Researcher: The binder covers a largely hydrophobic surface of strands, neighbouring loops and a helix on a Bacillota protein, the transposase IS204/IS1001/IS1096/IS1165 zinc-finger domain-containing protein.

Target: MSNFYYIEEMLSLKEAEVTSLEMLEDKQILHLSIPKKEQCCPHCHTRTSRIKDYRSQTVFIAIVNDLPVYAQFRKRRYSCPACYRTFYPSLSFVQPYQRRSQ

Starting antibody Fv: VH: QVQLVQSGAEVKKPGASVKVSCKASGYTFTNYFINWVRQAPGQGLEWMGWINPKSGRTNYAQKVQGRVTMTADTSTSTAYMDLRSLRSDDTAVYYCARQDKKNTFQGMDVWGQGTTVTVSS VL: DIVMTQTPLSLSVTPGQPASISCKSSQSIDSIFGIYFFYWYLQKPGQPPQLLIYKASDRYSGVPDRFSGSGSGTDFTLKISRVEAEDVGIYYCMQTWQNPPTFGQGTKVEIK

Modelled complex:
């Protein structure tokens, strides 16, 4: 599935927002911001806002005016204070998709 | 304070050249494109091109391609627009305007005061 | 080139009354995820243009909230809820979606 579709759905669900468009010599970077939200641990269901670390991700979206456009954003890895496991919040992204047949 | 200050008015004959300067202050010069836009008397706005001051790369409007050269001197934070083979219809006010390379959504946010170029026949 | 057509070309407004300016593009001003490369500028008498609106609807820093922009695709609108004497000048729409950037022909706003 194309990265354009995933980014479009993240934005429509307000799980991310566009902050800026940066022009470089050979490409453009669409900067996204993912708001920090309390998450439910997928292992023990304890709610947590603890952040273990961050991972930057850059994904190709499209070519505009003969230059590639990439989306760039920072994902949070959460830690659970109860079971001490870590996770990336994939459930909020998936839950709206499970309802798309409606 | 962010400013773009342009050189003074010029009177030229057809066939001559003009070089307009645009000195930037109050911001990091190499983080912004410098656009050039002109306005003939009583007329609207016409984009002429931009320069990336860091790399020297330019993009010119087709209407002036071949007659214009845009340059930048990062040591003085000054951009230049050189228009050659002047015609009477080049009579206009010439503006420089900056555009944030790190957020091009904002467009041309700060403009110089303009430089009047009169080409008298 | 994308041609930008403004209506009306001239507008005479009683102080305190609203004003509305339309800008139509010859082809769709596309977006990146619904973000339009579309702008409104004001050129007051004897001054350079100043940025009012970018992204079709966002006010530039220091622009009063009586200015609002809207629209999508080929149809864009600038509204002034209460025209003041300092709003006199020529209003231009602009697009940067496709190179070259192009401006509308301008709308002169004056007080009667």
């Amino acid at each position: 599935m194309s990265n354009f579709y995933y980014i479009e759905e993240m934005l429509s669900l307000k799980e991310a927002e566009v902050t800026s468009l940066e022009m470089l010599e050979d490409k453009q970077i669409l900067h996204l911001s993912i708001p920090k939200k309390e998450q439910c641990c997928p292992h023990c269901h304890t709610r947590t806002s603890r952040i273990k670390d961050y991972r930057s991700q850059t994904v190709f979206i499209a070519i505009v005016n003969d230059l590639p456009v990439y989306a760039q954003f920072r994902k949070r890895r959460y830690s659970c204070p109860a079971c001490y496991r870590t996770f990336y919040p994939s459930l909020s992204f998936v839950q709206p998709y499970q309802r798309r047949s409606q | 304070q962010v400013q773009l200050v342009q050189s003074g008015a010029e009177v030229k004959k057809p066939g001559a050249s003009v070089k307009v300067s645009c000195k930037a202050s109050g911001y990091t010069f190499t983080n912004y494109f410098i656009n050039w836009v002109r306005q003939a008397p009583g007329q609207g706005l016409e984009w002429m091109g931009w320069i990336n001051p860091k790399s020297g790369r330019t993009n010119y409007a087709q209407k002036v391609q071949g007659r214009v050269t845009m340059t930048a001197d990062t040591s003085t934070s000054t951009a230049y627009m050189d228009l050659r083979s002047l015609r009477s219809d080049d009579t206009a006010v010439y503006y420089c305007a900056r555009q944030d390379k790190k957020n091009t959504f904002q467009g041309m946010d700060v403009w110089g005061q303009g430089t009047t170029v009169t080409v008298s026949s | 080139d994308i041609v930008m057509t403004q209506t009306p070309l001239s507008l005479s407004v009683t102080p305190g009354q609203p004003a509305s300016i339309s800008c139509k593009s010859s082809q769709s001003i596309d977006s990146i995820f619904g973000i339009y490369f579309f702008y409104w500028y004001l050129q007051k008498p004897g001054q350079p243009p100043q940025l009012l609106i970018y992204k079709a609807s966002d006010r530039y820093s220091g622009v009063p909230d009586r200015f609002s922009g809207s629209g999508s695709g080929t149809d864009f609108t600038l509204k002034i809820s209460r025209v003041e004497a300092e709003d006199v000048g020529i209003y231009y729409c602009m697009q940067t979606w496709q190179n070259p950037p192009t401006f509308g022909q301008g709308t002169k706003v004056e007080i009667k």

Modeller: Every structure and effect here comes from a computed prediction of the interface, not from measurement. Binder residues are marked heavy or light, and the rest are the target's. Numbering runs sequentially along each chain, without an antibody scheme.

Researcher: What does heavy N103Y + light F33S do?

Modeller: It comes out far behind the start in the prediction. Originally, light Phe33 in CDR-L1 nestles among Phe4, Ile7, Glu8, Leu11, Leu30 and Ile61, while heavy Asn103 in CDR-H3 touches Ser20 and hydrogen-bonds to Leu21's backbone. The variant cannot be placed reliably. Serine is probably too small and polar for that patch, though either edit could be responsible.

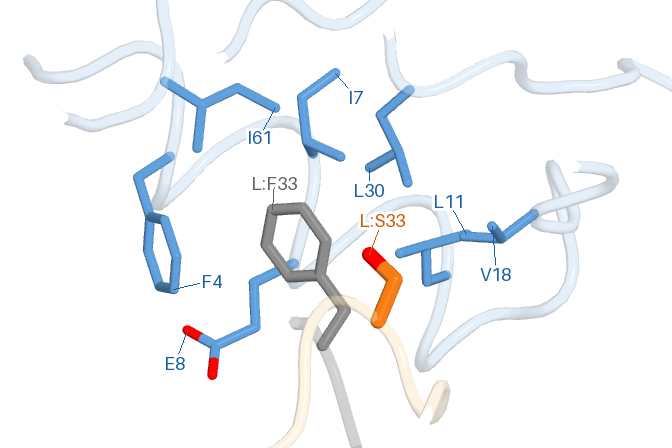
Light F33S is overlaid on the earlier pose near Phe4, Leu11 and Ile61, with the old side chain gray, the new orange and target residues blue. Each close-up shows one of several predicted models, with close polar atoms joined by dashes; only those that persist from model to model count as bonds in the text.

Researcher: And heavy F105Q + light F33Y?

Modeller: The modelled interface deteriorates from the start. Heavy Phe105 in CDR-H3 covers Val18, Ser20, Leu21 and Leu30, whereas glutamine offers only a hydrogen bond to Leu21's backbone. Light Tyr33 loses Phe4, and heavy Asn103 loses its contacts. Reduced hydrophobic burial is a plausible cause.

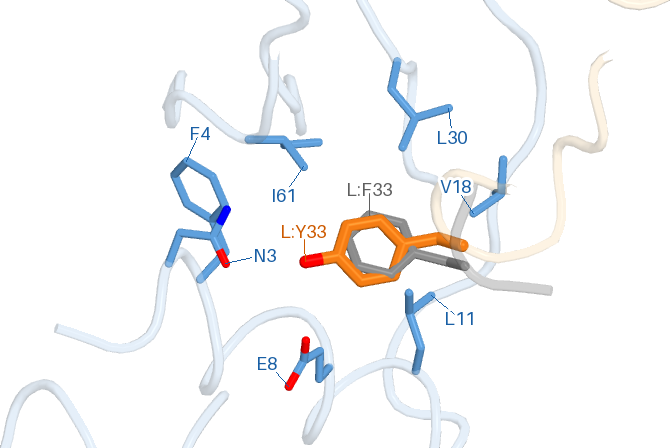
Light F33Y is shown with Phe4, Leu11, Leu30 and Ile61.

Researcher: What about heavy K101A + light Y60K?

Modeller: By the model, it is much less likely to bind than the start. Heavy Lys101 in CDR-H3 pairs backbone to backbone with Met23, and light Tyr60 in CDR-L2 has no consistent target contact. The variant's placement is uncertain, and the old contacts don't explain the drop.

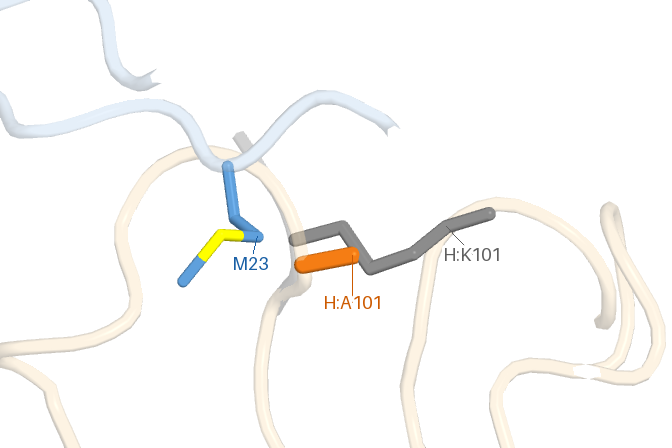
Heavy K101A is overlaid on the earlier pose beside Met23.

Researcher: How does heavy F105M + light F33L fare?

Modeller: The prediction puts it behind the start. Heavy Met105 keeps Val18 and Ser20 but loses Leu21 and Leu30. Light Leu33 holds the helix but no longer reaches Leu30 or Ile61. Both remain hydrophobic, suggesting that a ring's size and shape matter at one or both positions.

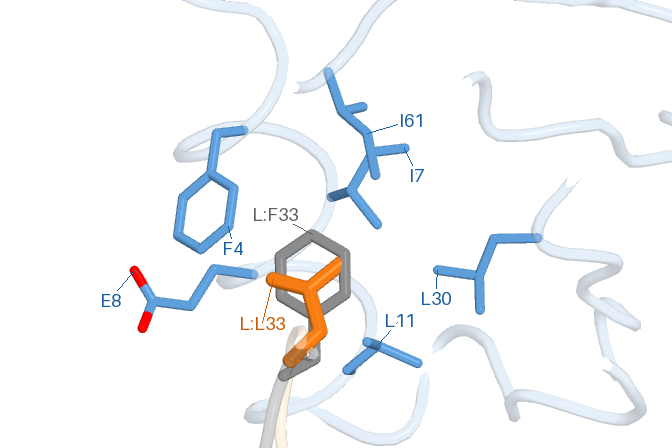
Light F33L appears among Phe4, Ile7, Leu11, Leu30 and Ile61.

Researcher: And heavy K102Y + light Q98S?

Modeller: The modelled interface deteriorates sharply. In the start, heavy Lys102 in CDR-H3 only grazes Ser20, Leu21 and Glu22, and light Gln98 in CDR-L3 brushes Asn65. No dependable arrangement emerges for the variant, and such faint contacts leave the loss unexplained.

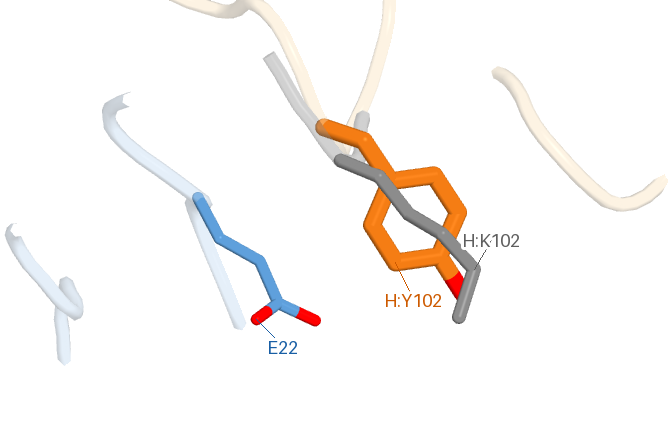
Heavy K102Y is shown beside Glu22.

Researcher: What happens with heavy F33L + heavy T104P?

Modeller: It falls far behind the start in the prediction. Heavy Phe33 in CDR-H1 originally rests against Met23, and heavy Thr104 in CDR-H3 hydrogen-bonds to Leu21's backbone through both backbone and side chain. The new contacts are uncertain, but proline has neither an amide hydrogen nor a hydroxyl, so it may disrupt that pairing.

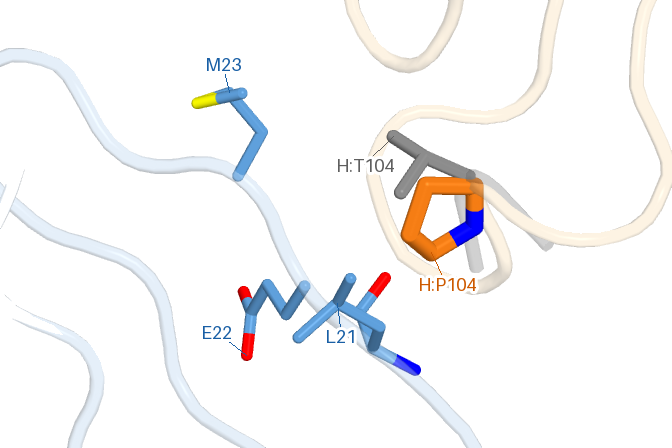
Heavy T104P is overlaid on the earlier pose near Leu21, Glu22 and Met23.

Researcher: And heavy F33Y + heavy K102R?

Modeller: This design is less likely to bind than the start, by the model. Heavy Tyr33 keeps Met23 and adds a hydrogen bond to its backbone, while heavy Arg102 gains a backbone bond to Ser20 and lies against Glu22. However, heavy Arg57 in CDR-H2 and heavy Asn103 lose their bonds to the backbones of Glu25 and Leu21, perhaps outweighing those gains.

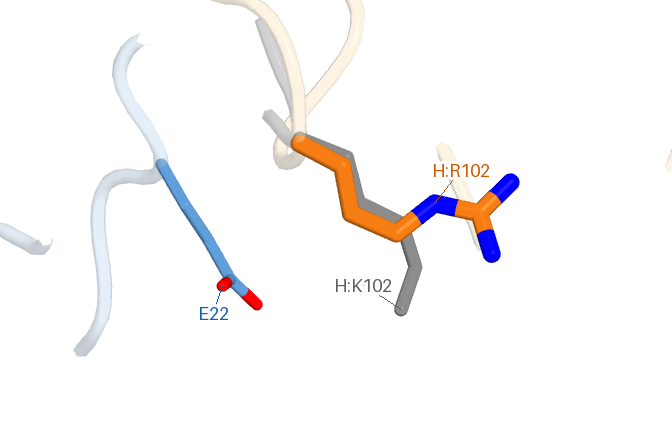
Heavy K102R is shown beside Glu22.

Researcher: What about heavy F33Y + heavy K101R?

Modeller: It trails the start in the prediction. Both positions keep their Met23 contacts, but heavy Arg57 loses its bond to Glu25's backbone, and light Trp97 in CDR-L3 loses its bond to Asn65. The recurring tyrosine may shift the fit, although no design isolates it.

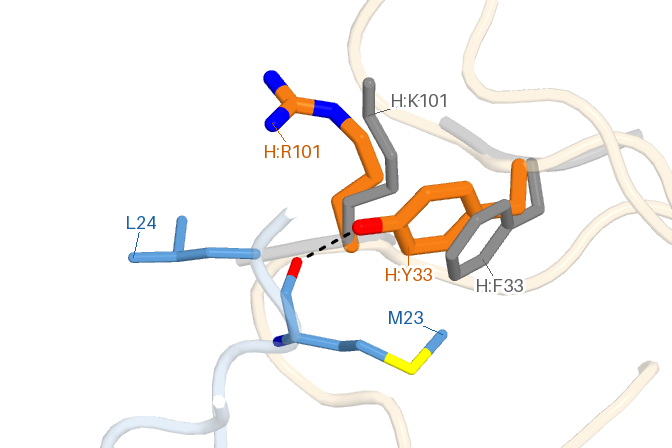
Heavy K101R + heavy F33Y appears with Met23 and Leu24.

Researcher: And heavy F33Y + heavy T104N?

Modeller: Binding becomes much less likely than for the start, by the model. Without a trustworthy placement, the fate of the Met23 and Leu21 contacts is unknown. Since the other heavy F33Y designs suffer less, asparagine may be a poor substitute for threonine's short, hydroxyl-bearing side chain.

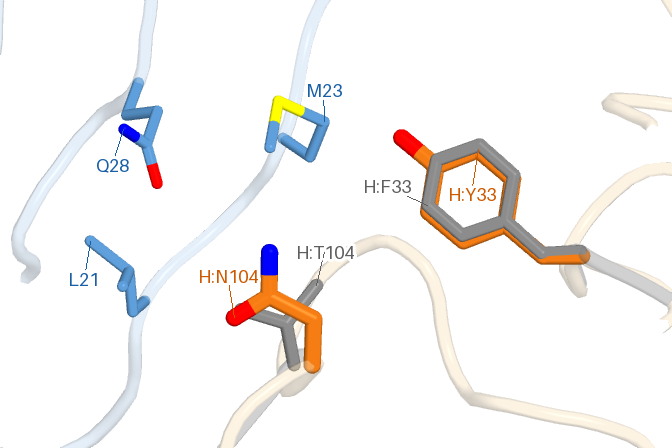
Heavy T104N + heavy F33Y is overlaid on the earlier pose near Leu21, Met23 and Gln28.

Researcher: How does heavy R57Q + heavy T104S fare?

Modeller: The modelled interface improves, making this the best design so far, and both edits carry forward. Heavy Gln57 simply rests against Glu25, giving up arginine's salt bridge and hydrogen bond. Heavy Ser104 preserves threonine's bonds to Leu21. Elsewhere, heavy Trp50 gains Met23, light Phe37 gains Val64, and light Trp97 now pairs with Asn65's backbone, though heavy Asn103 loses its contacts. The smaller side chains may let the binder settle differently, but neither edit earns the credit alone.

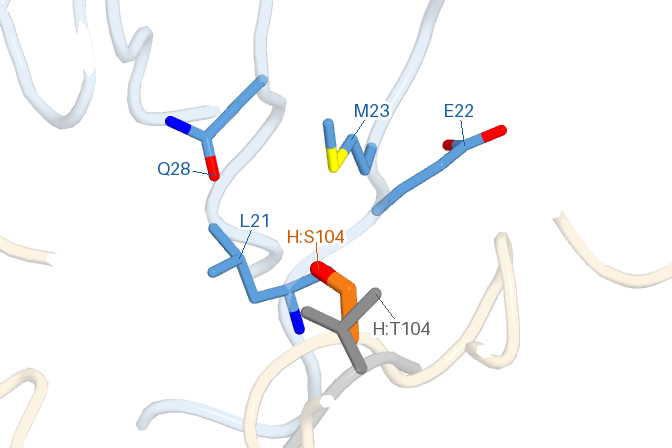
Heavy T104S is shown with Leu21, Glu22, Met23 and Gln28.

Researcher: From there, what does heavy F105K + light F33M do?

Modeller: It lands far behind the best design so far in the prediction. Both rings that meet Leu30 are gone, and no reliable complex emerges. Lysine would bring a charge against Val18 and Leu21, while methionine may cover the helix patch less well.

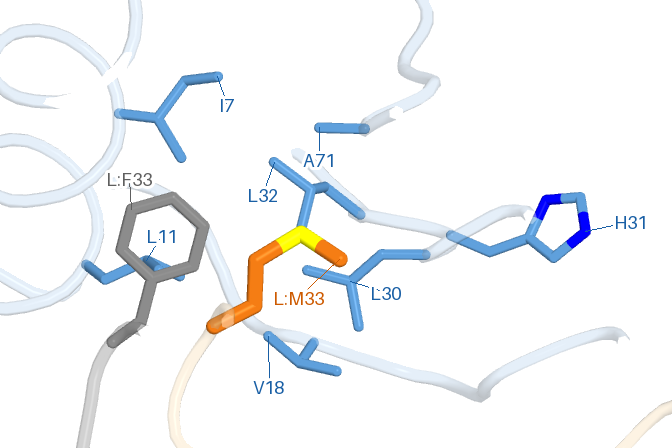
Light F33M is overlaid on the earlier pose near Ile7, Leu11, Val18 and Leu30.

Researcher: And heavy K101Y + heavy F105Y?

Modeller: The modelled interface deteriorates greatly. Heavy Tyr101 retains the backbone bond to Met23, but heavy Tyr105 keeps only Leu21, losing Val18, Ser20 and Leu30. Light Ile35 also loses Val18. That hydrophobic site may not accommodate an added hydroxyl, though heavy K101Y could contribute.

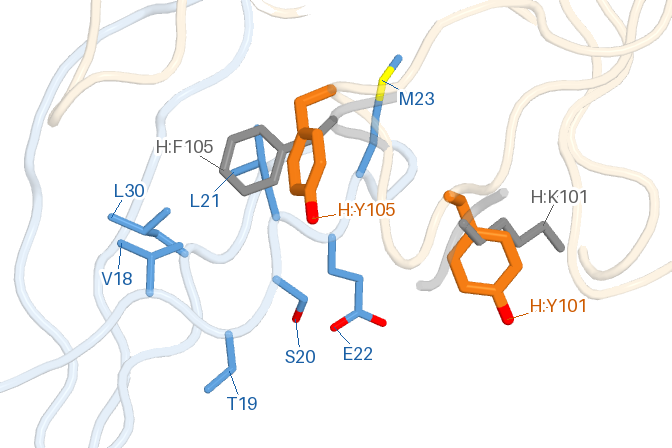
Heavy F105Y + heavy K101Y appears with Val18, Leu21, Met23 and Leu30.

Researcher: What about heavy F33G + heavy S104I?

Modeller: By the model, it is far less likely to bind than the best design so far. Its new contacts are unresolved. Glycine removes the ring against Met23, and isoleucine replaces the hydroxyl that bonds to Leu21 with nonpolar bulk, so either could hurt.

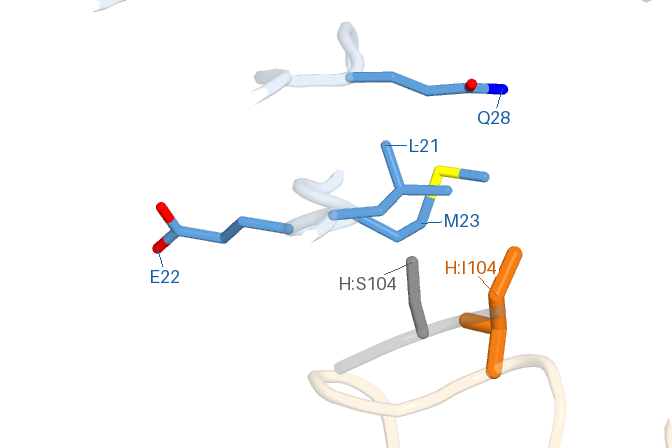
Heavy S104I is shown with Leu21, Glu22, Met23 and Gln28.

Researcher: And heavy K101A + heavy K102R?

Modeller: It comes out ahead in the prediction and becomes the best design so far, with both edits kept. Heavy Ala101 retains the backbone bond to Met23, which needs no long side chain. Heavy Arg102 only skims the strand, giving up the Glu22 salt bridge that lysine makes in the preceding best design. Meanwhile, heavy Asn103 regains Ser20 and Leu21, and heavy Ser104 reaches Met23, suggesting a better-seated loop. Each edit also appears in an earlier losing pair, so context seems to matter.

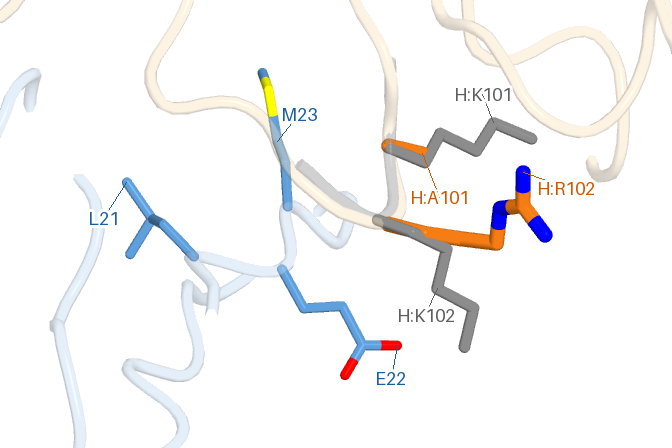
Heavy K101A + heavy K102R appears with Leu21, Glu22 and Met23.

Researcher: What happens with heavy N52D + heavy F105L?

Modeller: Against the best design so far, the modelled interface deteriorates severely. Heavy Asn52 in CDR-H2 hydrogen-bonds to Glu25, which aspartate could repel. Leucine may also underfill the space that heavy Phe105 occupies between Val18 and Leu30. Both ideas are tentative, as the variant has no dependable placement.

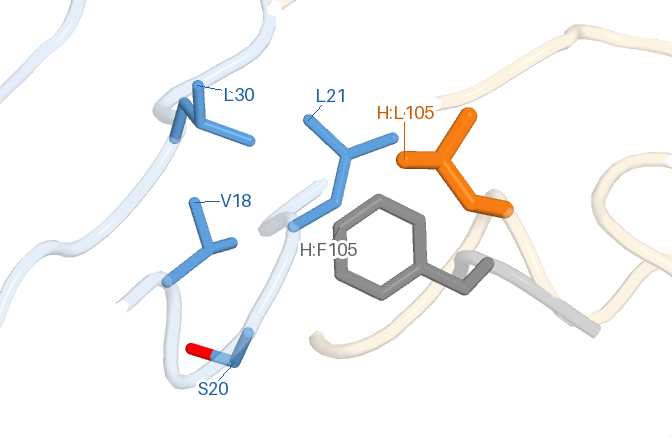
Heavy F105L is overlaid on the earlier pose near Val18, Ser20, Leu21 and Leu30.

Researcher: And heavy N103D + light T96S?

Modeller: The prediction places it behind the best design so far. Heavy Asp103 keeps asparagine's contacts and adds backbone pairing with Leu21. Light Ser96 in CDR-L3, like threonine, only brushes Val64 and Asn65. Light Ile32 loses Ala62 and light Asn99 loses a hydrogen bond to Asn65, which may contribute, but the edited positions' own contacts don't explain the decline.

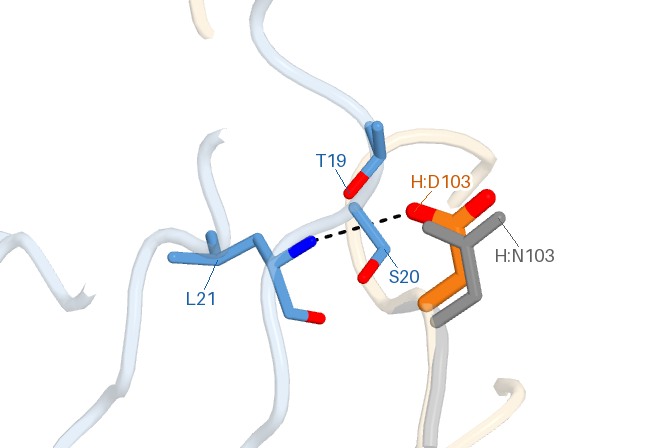
Heavy N103D is shown with Thr19, Ser20 and Leu21.

Researcher: Which design is best overall?

Modeller: The one carrying heavy R57Q + heavy K101A + heavy K102R + heavy T104S. By the model, it is more likely to bind than the start, with moderate confidence in its interface.

Final sequence: VH: QVQLVQSGAEVKKPGASVKVSCKASGYTFTNYFINWVRQAPGQGLEWMGWINPKSGQTNYAQKVQGRVTMTADTSTSTAYMDLRSLRSDDTAVYYCARQDARNSFQGMDVWGQGTTVTVSS VL: DIVMTQTPLSLSVTPGQPASISCKSSQSIDSIFGIYFFYWYLQKPGQPPQLLIYKASDRYSGVPDRFSGSGSGTDFTLKISRVEAEDVGIYYCMQTWQNPPTFGQGTKVEIK

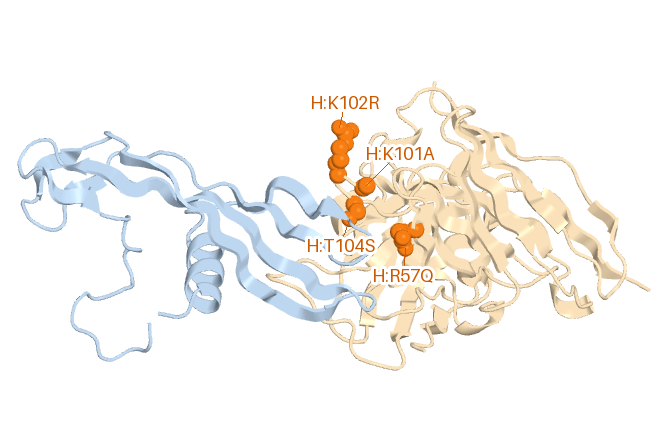
The whole final complex shows the target in pale blue and the binder in pale orange, with side chains that differ from the start as orange spheres.

Researcher: What does this target want from a binder?

Modeller: The predictions favor phenylalanine at light 33, bridging the helix and Leu30 and Ile61, and at heavy 105, over Val18, Leu21 and Leu30. They favor a CDR-H3 that pairs with the backbone of Leu21 and Met23, with a small hydroxyl side chain at heavy 104, asparagine at heavy 103, and heavy Ala101 together with heavy Arg102. Around this core, heavy Phe33 and heavy Trp50 cover Met23, neutral polar residues at heavy 52, 55 and 57 meet Glu25, and the light chain supplies hydrophobic contacts to Val64 and hydrogen bonds to Asn65.

Because the edits come in pairs, individual preferences remain inferences. Still, the predictions argue against replacing the phenylalanines at light 33, heavy 33 or heavy 105, even with tyrosine, against proline or larger side chains at heavy 104, and against aspartate at heavy 52 or 103. They favor preserving hydrophobic coverage and backbone pairing over keeping any particular salt bridge.